User: A tryptophan stands out at this site, on a helix near the end of the target chain. The target is an amidohydrolase family protein from Paenibacillus, possibly just one domain of it, and the binder is a 66-residue minibinder.

Target: MADHWLSVSPKFKGSIQINHSDPAEAVKEIDRMGPHPGMVQVVMGSGARMPYGNRFYHPIYEAAERNGLPVAIHPGTEGKGISGAPTPAGYPTRYMEWHNILPANFMTHINSLVCEGVFEKYPKLKFVAIEGGIAWLPHLMWRMDKKL

Starting binder: MSEDFNLRKMKTAEEWEKFADFVFEEFPNLKSIVIDGESGELTISDEKKILLANIRTGRITEIKEN

Computed backbone of the complex, before any changes:
């Protein structure tokens, strides 16, 4: 169905939605859908049990790299209780509480990817931070310079 | 040339405030940041504009139409 539609509509662009809590199934989905010319990225949620540099997630990055696809972190795509906590400190009770702290999720994951050497291990991999703002990035980079 | 920010050299509250104002003025609808681990290239974009920077040097290298 989705595969057929993509093959007959070359202007269609799609994302491979994966569950980062199940890397084995995510790898299968990336390899299945990645060859389709309309696929532009792999998407996973911003809430996670562990920071994304954890070796548990590395099979996802390997599959994305061999398929030439960036990995995008998109807030709000998590299933409740499936993907892990939606913030680094757990489960907020209010929408604005979650929304306002999204930069902390991006800082957590990017810091983890750098510190675990993911970009060295998978040199062709690109990461995309969707709808998280930018002001957090110079702060993180400044802190990393003190230790790198 | 009036906006010569370096992403790795902002140390004071005044520097951060100027950067925040720049971002709000230039990218009111910021959508994504892309990090290329091999080249160190940062691509920052919304529907109208792209900003290119280098994560290793912190320099903003280009701002262009999307």
């Amino acid at each position: 169905m989705a595969d057929h539609w993509l093959s007959v509509s070359p202007k269609f662009k799609g994302s491979i939605q994966i569950n980062h809590s199940d890397p084995a199934e995510a790898v299968k989905e990336i390899d299945r859908m990645g060859p389709h010319p309309g696929m532009v990225q792999v998407v996973m949620g911003s809430g996670a049990r562990m920071p994304y540099g954890n070796r548990f997630y590395h099979p996802i990055y390997e599959a994305a790299e061999r398929n030439g696809l960036p990995v995008a972190i998109h807030p709000g795509t998590e299933g409740k209780g499936i993907s892990g906590a939606p913030t680094p400190a757990g489960y907020p009770t209010r929408y604005m509480e979650w929304h306002n702290i999204l930069p902390a999720n991006f800082m957590t994951h990017i810091n983890s990817l750098v510190c675990e050497g993911v970009f060295e291990k998978y040199p062709k991999l690109k990461f995309v931070a969707i709808e998280g703002g930018i002001a957090w990035l110079p702060h993180l980079m400044w802190r990393m310079d003190k230790k790198l | 040339m009036s906006e010569d920010f370096n992403l790795r050299k902002m140390k004071t509250a005044e520097e951060w405030e100027k950067f925040a104002d720049f971002v709000f003025e230039e990218f009111p609808n910021l959508k994504s940041i892309v990090i290329d681990g091999e080249s160190g290239e940062l691509t920052i974009s919304d529907e109208k504009k792209i900003l290119l920077a280098n994560i290793r040097t912190g320099r903003i290298t280009e701002i262009k139409e999307n």

How should I read each step?

Advisor: Each tests a swap in the binder against the running best, initially the starting design, which has no reliably modelled position on the target. All structures and binding effects here are computed predictions, with no laboratory measurement behind them.

User: Does Lys11→Ile, in a binder loop, reduce binding?

Advisor: The lysine has no assignable partner, and no, predicted binding holds. Trading charge for a hydrophobic side chain leaves the placement uncertain, so the starting design stays.

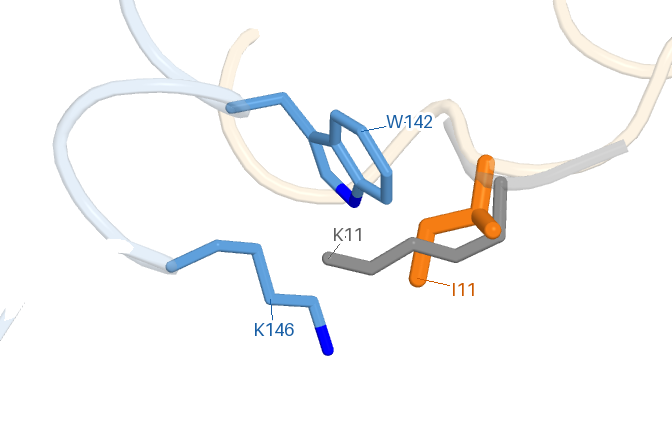
Lys11→Ile near target Trp142 and Lys146, with the old side chain gray, the new one orange and target residues blue. Each close-up shows one of several predicted models, with close polar atoms joined by dashes; a bond that most other predictions lack is treated as absent in the text.

User: Does Ile63→Val, on the binder's fourth strand, disrupt association?

Advisor: No, predicted association is about the same. Valine is one carbon shorter and similarly suited to a strand. Neither version docks convincingly, and the swap is dropped.

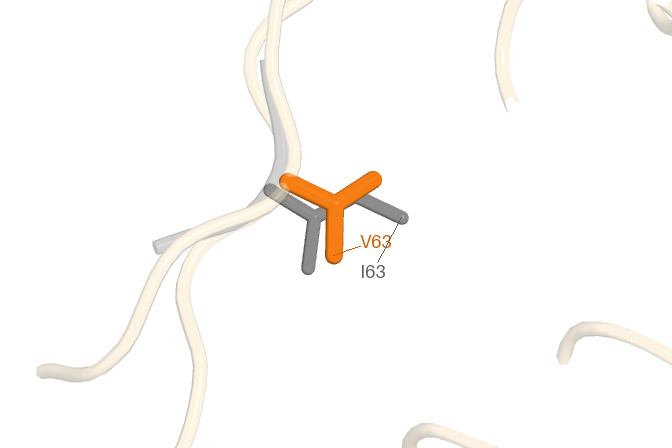
Ile63→Val, with no target residue close enough to draw.

User: Should Leu42→Phe, on the second strand, be avoided?

Advisor: Yes, predicted binding drops, so leucine stays. The ring might crowd its surroundings, but there are no trustworthy contacts before or after to confirm that.

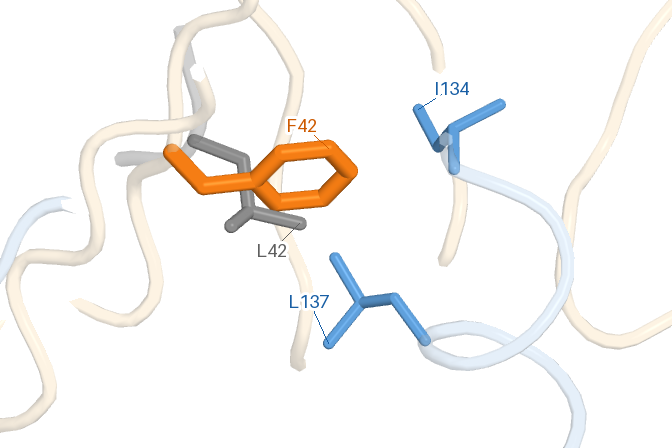
Leu42→Phe with target Ile134 and Leu137.

User: Is binding worse or better with Asp36→Glu, on the first strand?

Advisor: Neither; the prediction hardly moves. The charge is preserved on a longer side chain, the binder still has no settled position, and aspartate is retained.

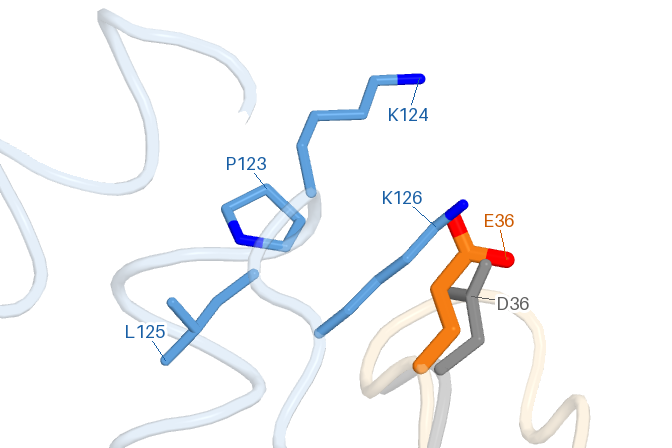
Asp36→Glu with target Pro123, Lys124, Leu125 and Lys126.

User: Does reversing a charge with Lys11→Asp reduce binding?

Advisor: No, expected binding holds, and lysine stays. Positive, negative and hydrophobic residues all fare alike here, which says little while the docking is unresolved.

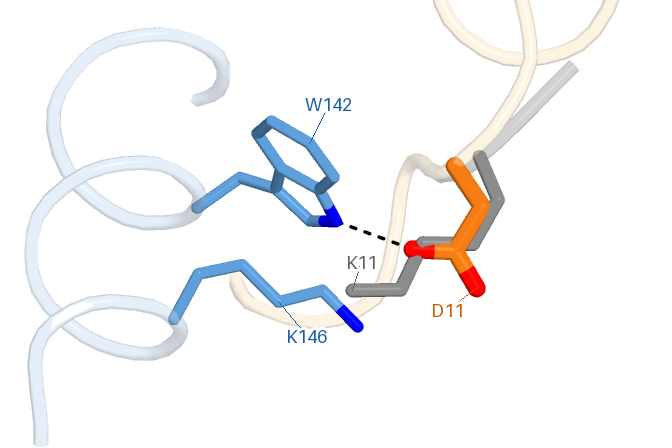
Lys11→Asp with target Trp142 and Lys146.

User: Does Lys31→His, on the first strand, disrupt association?

Advisor: No, modelled association is essentially unaffected. Neither lysine nor the shorter, mostly uncharged histidine has a dependable partner, and the swap is set aside.

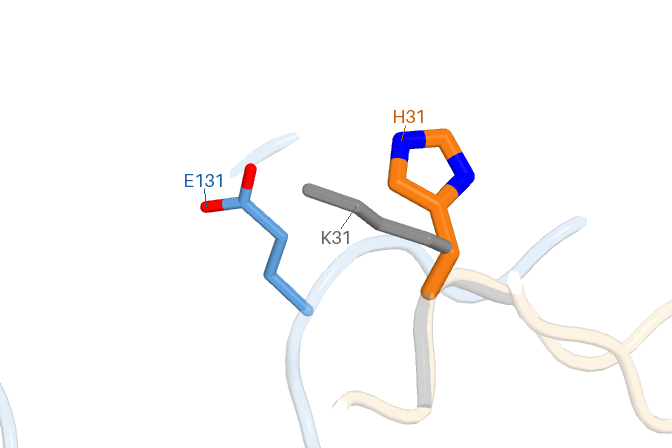
Lys31→His with target Glu131.

User: Should Ile35→Pro, on that same strand, be avoided?

Advisor: Yes, computed binding falls, and isoleucine remains. Neither complex is reliable, but proline lacks a backbone NH and fits strands poorly, which may account for the loss.

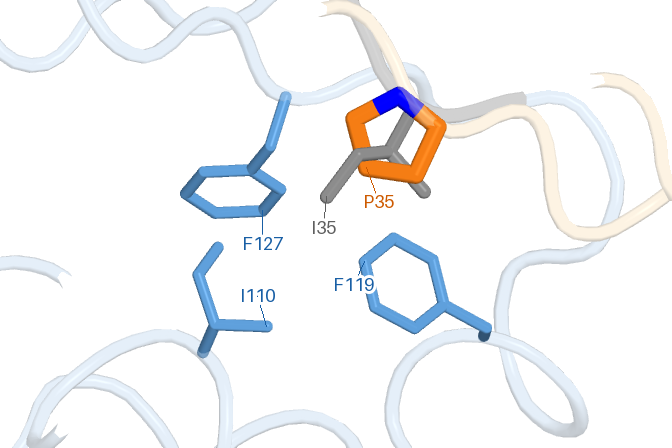
Ile35→Pro with target Ile110, Phe119 and Phe127.

User: Is binding worse or better with Glu38→Ser, in the loop after that strand?

Advisor: The glutamate has no defined contact, and predicted binding is better without it. The binder now takes a credible position, with Ser38 against target Pro123. Removing a negative charge near target Glu120 and a nonpolar patch may be what helps. This becomes the running best.

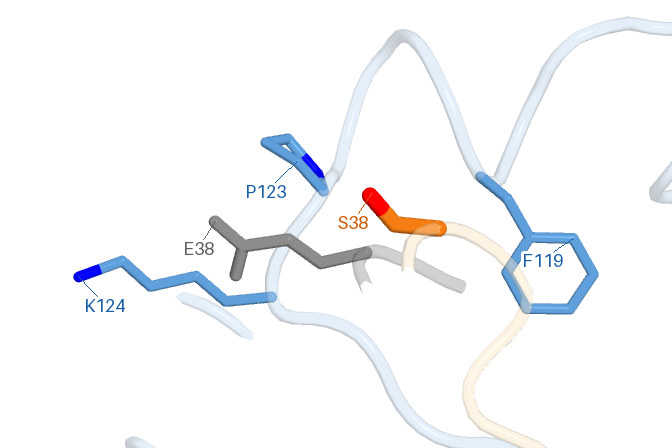
Glu38→Ser with target Phe119, Pro123 and Lys124.

User: Binder Ile55, in a loop, rests on target Met141. Does Ile55→Ala reduce binding?

Advisor: No, it increases predicted binding, and joins Ser38 in the running best. Alanine only grazes Met141, so added contact at this position isn't the explanation. Perhaps isoleucine, which branches close to the backbone, sits awkwardly in this loop.

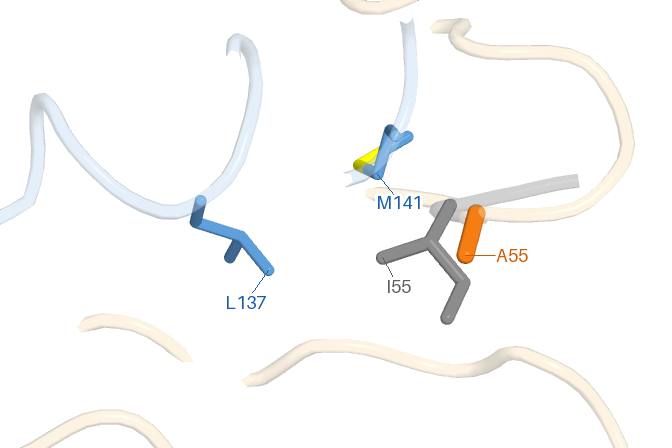
Ile55→Ala with target Leu137 and Met141.

User: The binder's loop residue Arg8 lies against target Met141 and forms a salt bridge with target Asp145. Does Arg8→Phe disrupt association?

Advisor: Yes, predicted association weakens, so arginine stays. Phenylalanine touches both residues but cannot pair with the charge. Binder Leu7 gains a backbone hydrogen bond to target Trp142, and binder Met10 and Trp16 settle against that tryptophan too. The lost salt bridge probably outweighs these additions.

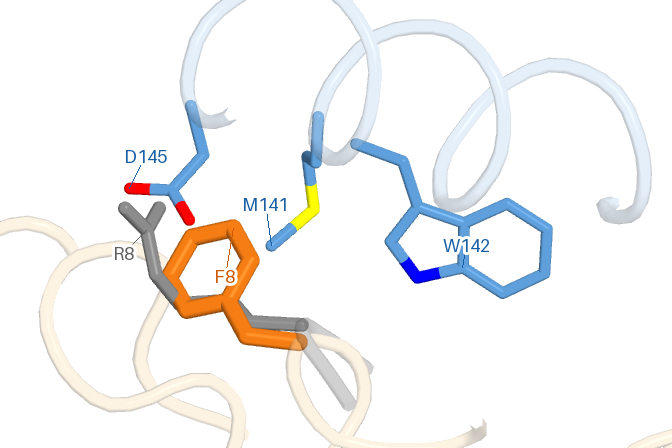
Arg8→Phe with target Met141, Trp142 and Asp145.

User: In the running best, binder Asp36 sits against target Lys126. Should Asp36→Glu be avoided in this setting?

Advisor: Yes, predicted binding drops, and the swap is discarded. Glutamate still meets Lys126, but binder Trp16 loses target Ala135, suggesting that the longer side chain shifts the binder. The earlier neutral result may simply reflect having no settled interface to disturb.

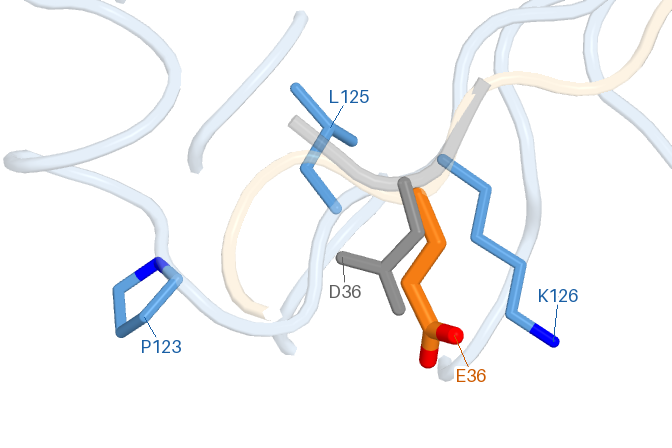
Asp36→Glu with target Pro123, Leu125 and Lys126.

User: Binder Gly37 just brushes target Phe119 and Leu125. Is binding worse or better with Gly37→Ala?

Advisor: Worse, by the prediction, so glycine stays. Alanine presses against Phe119, and binder Ser38 gains a hydrogen bond to the backbone of target Pro123. Those contacts don't explain a loss; the loop may need a backbone shape that glycine adopts more easily.

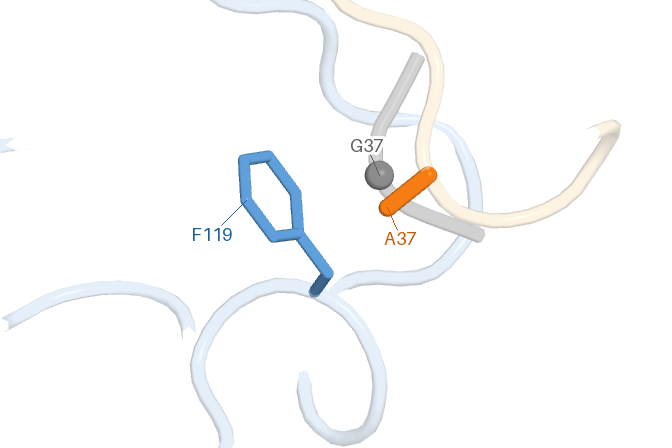
Gly37→Ala with target Phe119.

User: Binder Ser38 touches target Pro123. Does Ser38→Met reduce binding?

Advisor: No, computed binding holds. Methionine reaches target Phe119 and Glu120 as well as Pro123, and binder Lys11 meets target Trp142, all without a clear benefit. Serine is kept. Since a small and a long neutral residue do equally well, shedding the original glutamate's charge probably matters more than size.

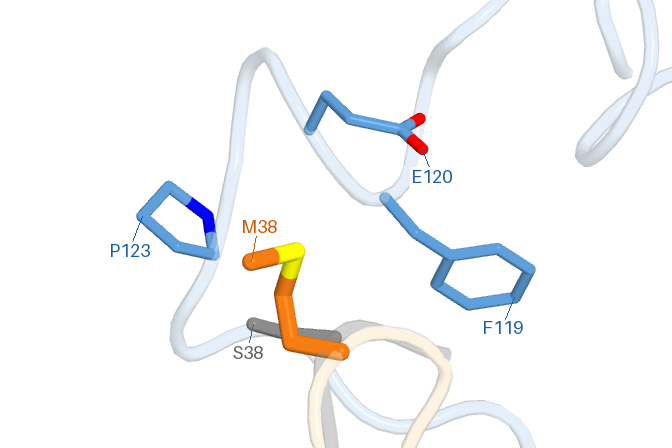
Ser38→Met with target Phe119, Glu120 and Pro123.

User: Binder Phe27, in a loop, makes no lasting contact with the target. Does Phe27→Ile disrupt association?

Advisor: No, predicted association is strongly promoted, and this becomes the running best. Isoleucine has no lasting target contact either, but other contacts rearrange. Binder Lys11 and Trp16 now lie against target Trp142, and binder Ala20 takes over target Ala135 from Trp16, while binder Leu42 leaves target Leu137. The smaller side chain plausibly changes the binder's internal packing, letting its first helix sit better on the target.

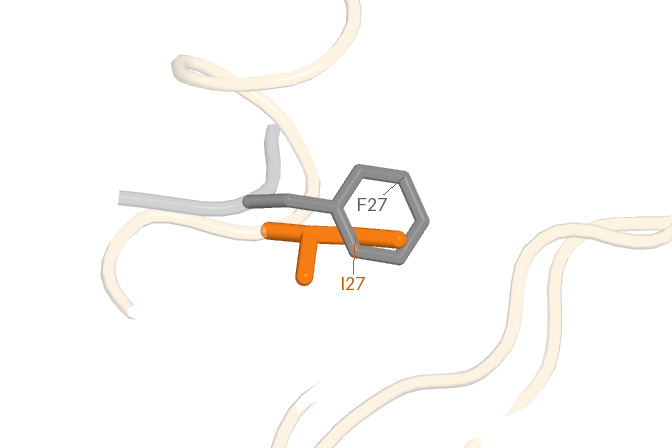
Phe27→Ile, with no target residue near enough to show.

User: The binder's loop residue Leu7 nestles against target Met141. Should Leu7→Tyr be avoided?

Advisor: Yes, predicted binding drops sharply, and leucine stays. Tyrosine lies on target Pro138 instead, and binder Met10 loses that proline. Binder Trp16 and Ala20 also come away from target Trp142 and Ala135, although binder Leu42 regains target Leu137. The bulky ring seems to displace its neighbours and unseat the helix.

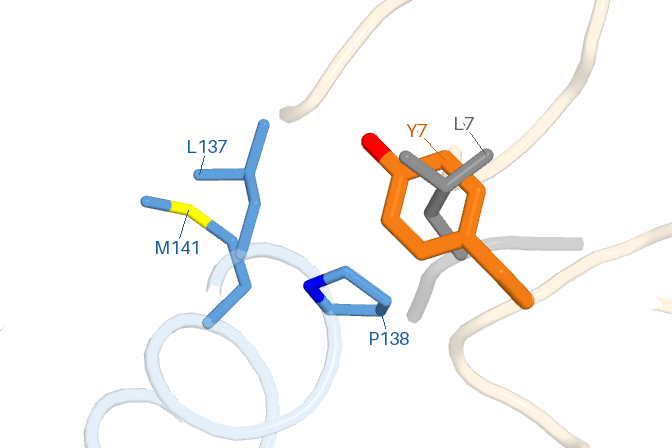
Leu7→Tyr with target Leu137, Pro138 and Met141.

User: Binder Ile33, on the first strand, shares a backbone hydrogen bond with target Ala129 and lies against target Ile134 and Trp136. Is binding worse or better with Ile33→His?

Advisor: Much worse in the prediction, so isoleucine remains. Histidine keeps those contacts and adds packing against Ala129, but binder Lys11 loses target Trp142 and binder Leu30 loses target Gly133. A polar ring is probably a poor match for this hydrophobic spot, even with the backbone pairing intact.

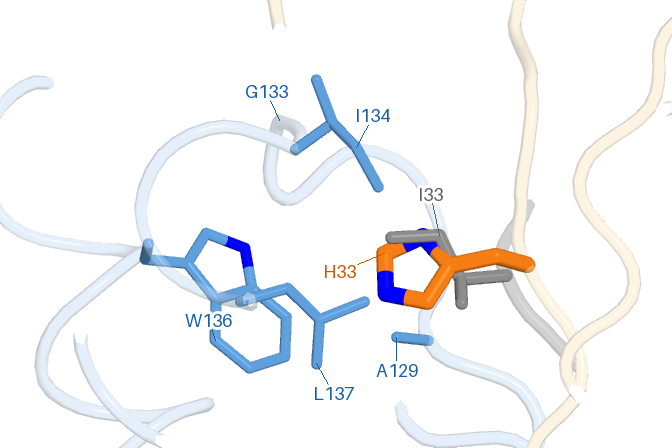
Ile33→His with target Ala129, Gly133, Ile134, Trp136 and Leu137.

User: Binder Ala55 only skims target Met141. Does Ala55→Met reduce binding?

Advisor: No, expected binding holds, and alanine is kept. Methionine restores fuller contact with Met141, and binder Leu42 touches target Leu137 again, with no net gain. There is evidently room for a long, flexible side chain, so isoleucine's earlier disadvantage may lie in its branching.

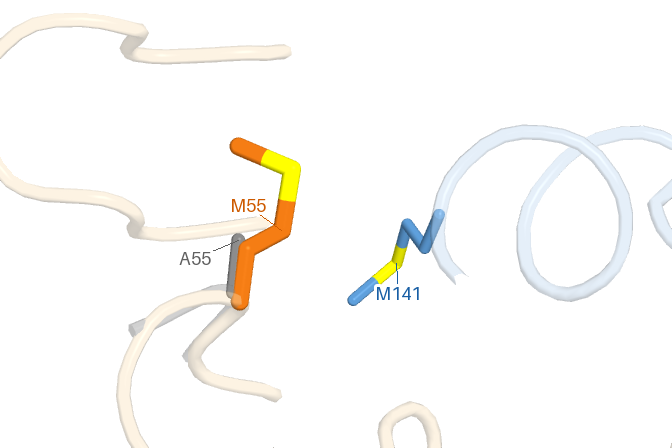
Ala55→Met with target Met141.

User: Which design comes out best overall?

Advisor: The one carrying Glu38→Ser/Ile55→Ala/Phe27→Ile. It is predicted to bind far better than the starting design, and its interface is modelled with confidence.

Final binder: MSEDFNLRKMKTAEEWEKFADFVFEEIPNLKSIVIDGSSGELTISDEKKILLANARTGRITEIKEN

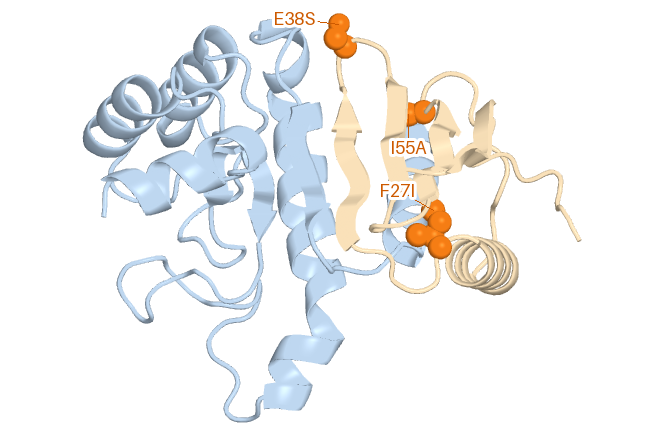
The whole final complex, with the target pale blue, the binder pale orange and the side chains that differ from the start as orange spheres.

User: What does this target want from a binder?

Advisor: The predictions favor a paired strand beside a largely hydrophobic surface. Binder Lys31, Ile33 and Ile35 make backbone hydrogen bonds with target Glu131, Ala129 and Phe127, respectively. Nonpolar, strand-forming side chains suit this stretch: Ile33 against target Ile134 and Trp136, Val34 against target Lys126 and Val128, and Ile35 against target Ile110.

Target Ile134 also gathers binder Phe19, Val23, Phe24, Leu30 and Ile44, while binder Trp16 covers target Pro138, His139 and Trp142. Binder Met10, Lys11 and Ala20 add to the packing along that helical surface. Apart from Lys11, which is tested only before the binder docks reliably, these roles rest on the modelled structure alone.

At the edges, the predictions favor leucine at binder position 7 against target Met141, and arginine at 8 to pair with target Asp145. They also favor aspartate at 36, glycine at 37, a neutral residue at 38, and alanine or methionine at 55. Away from the interface, isoleucine at 27 gives the largest predicted gain.

They argue against aromatic rings at binder positions 7 and 8, histidine at 33 and, with less structural support, proline at 35 and phenylalanine at 42. Extra contact alone is a poor guide, since several swaps touch more of the target without improving predicted binding.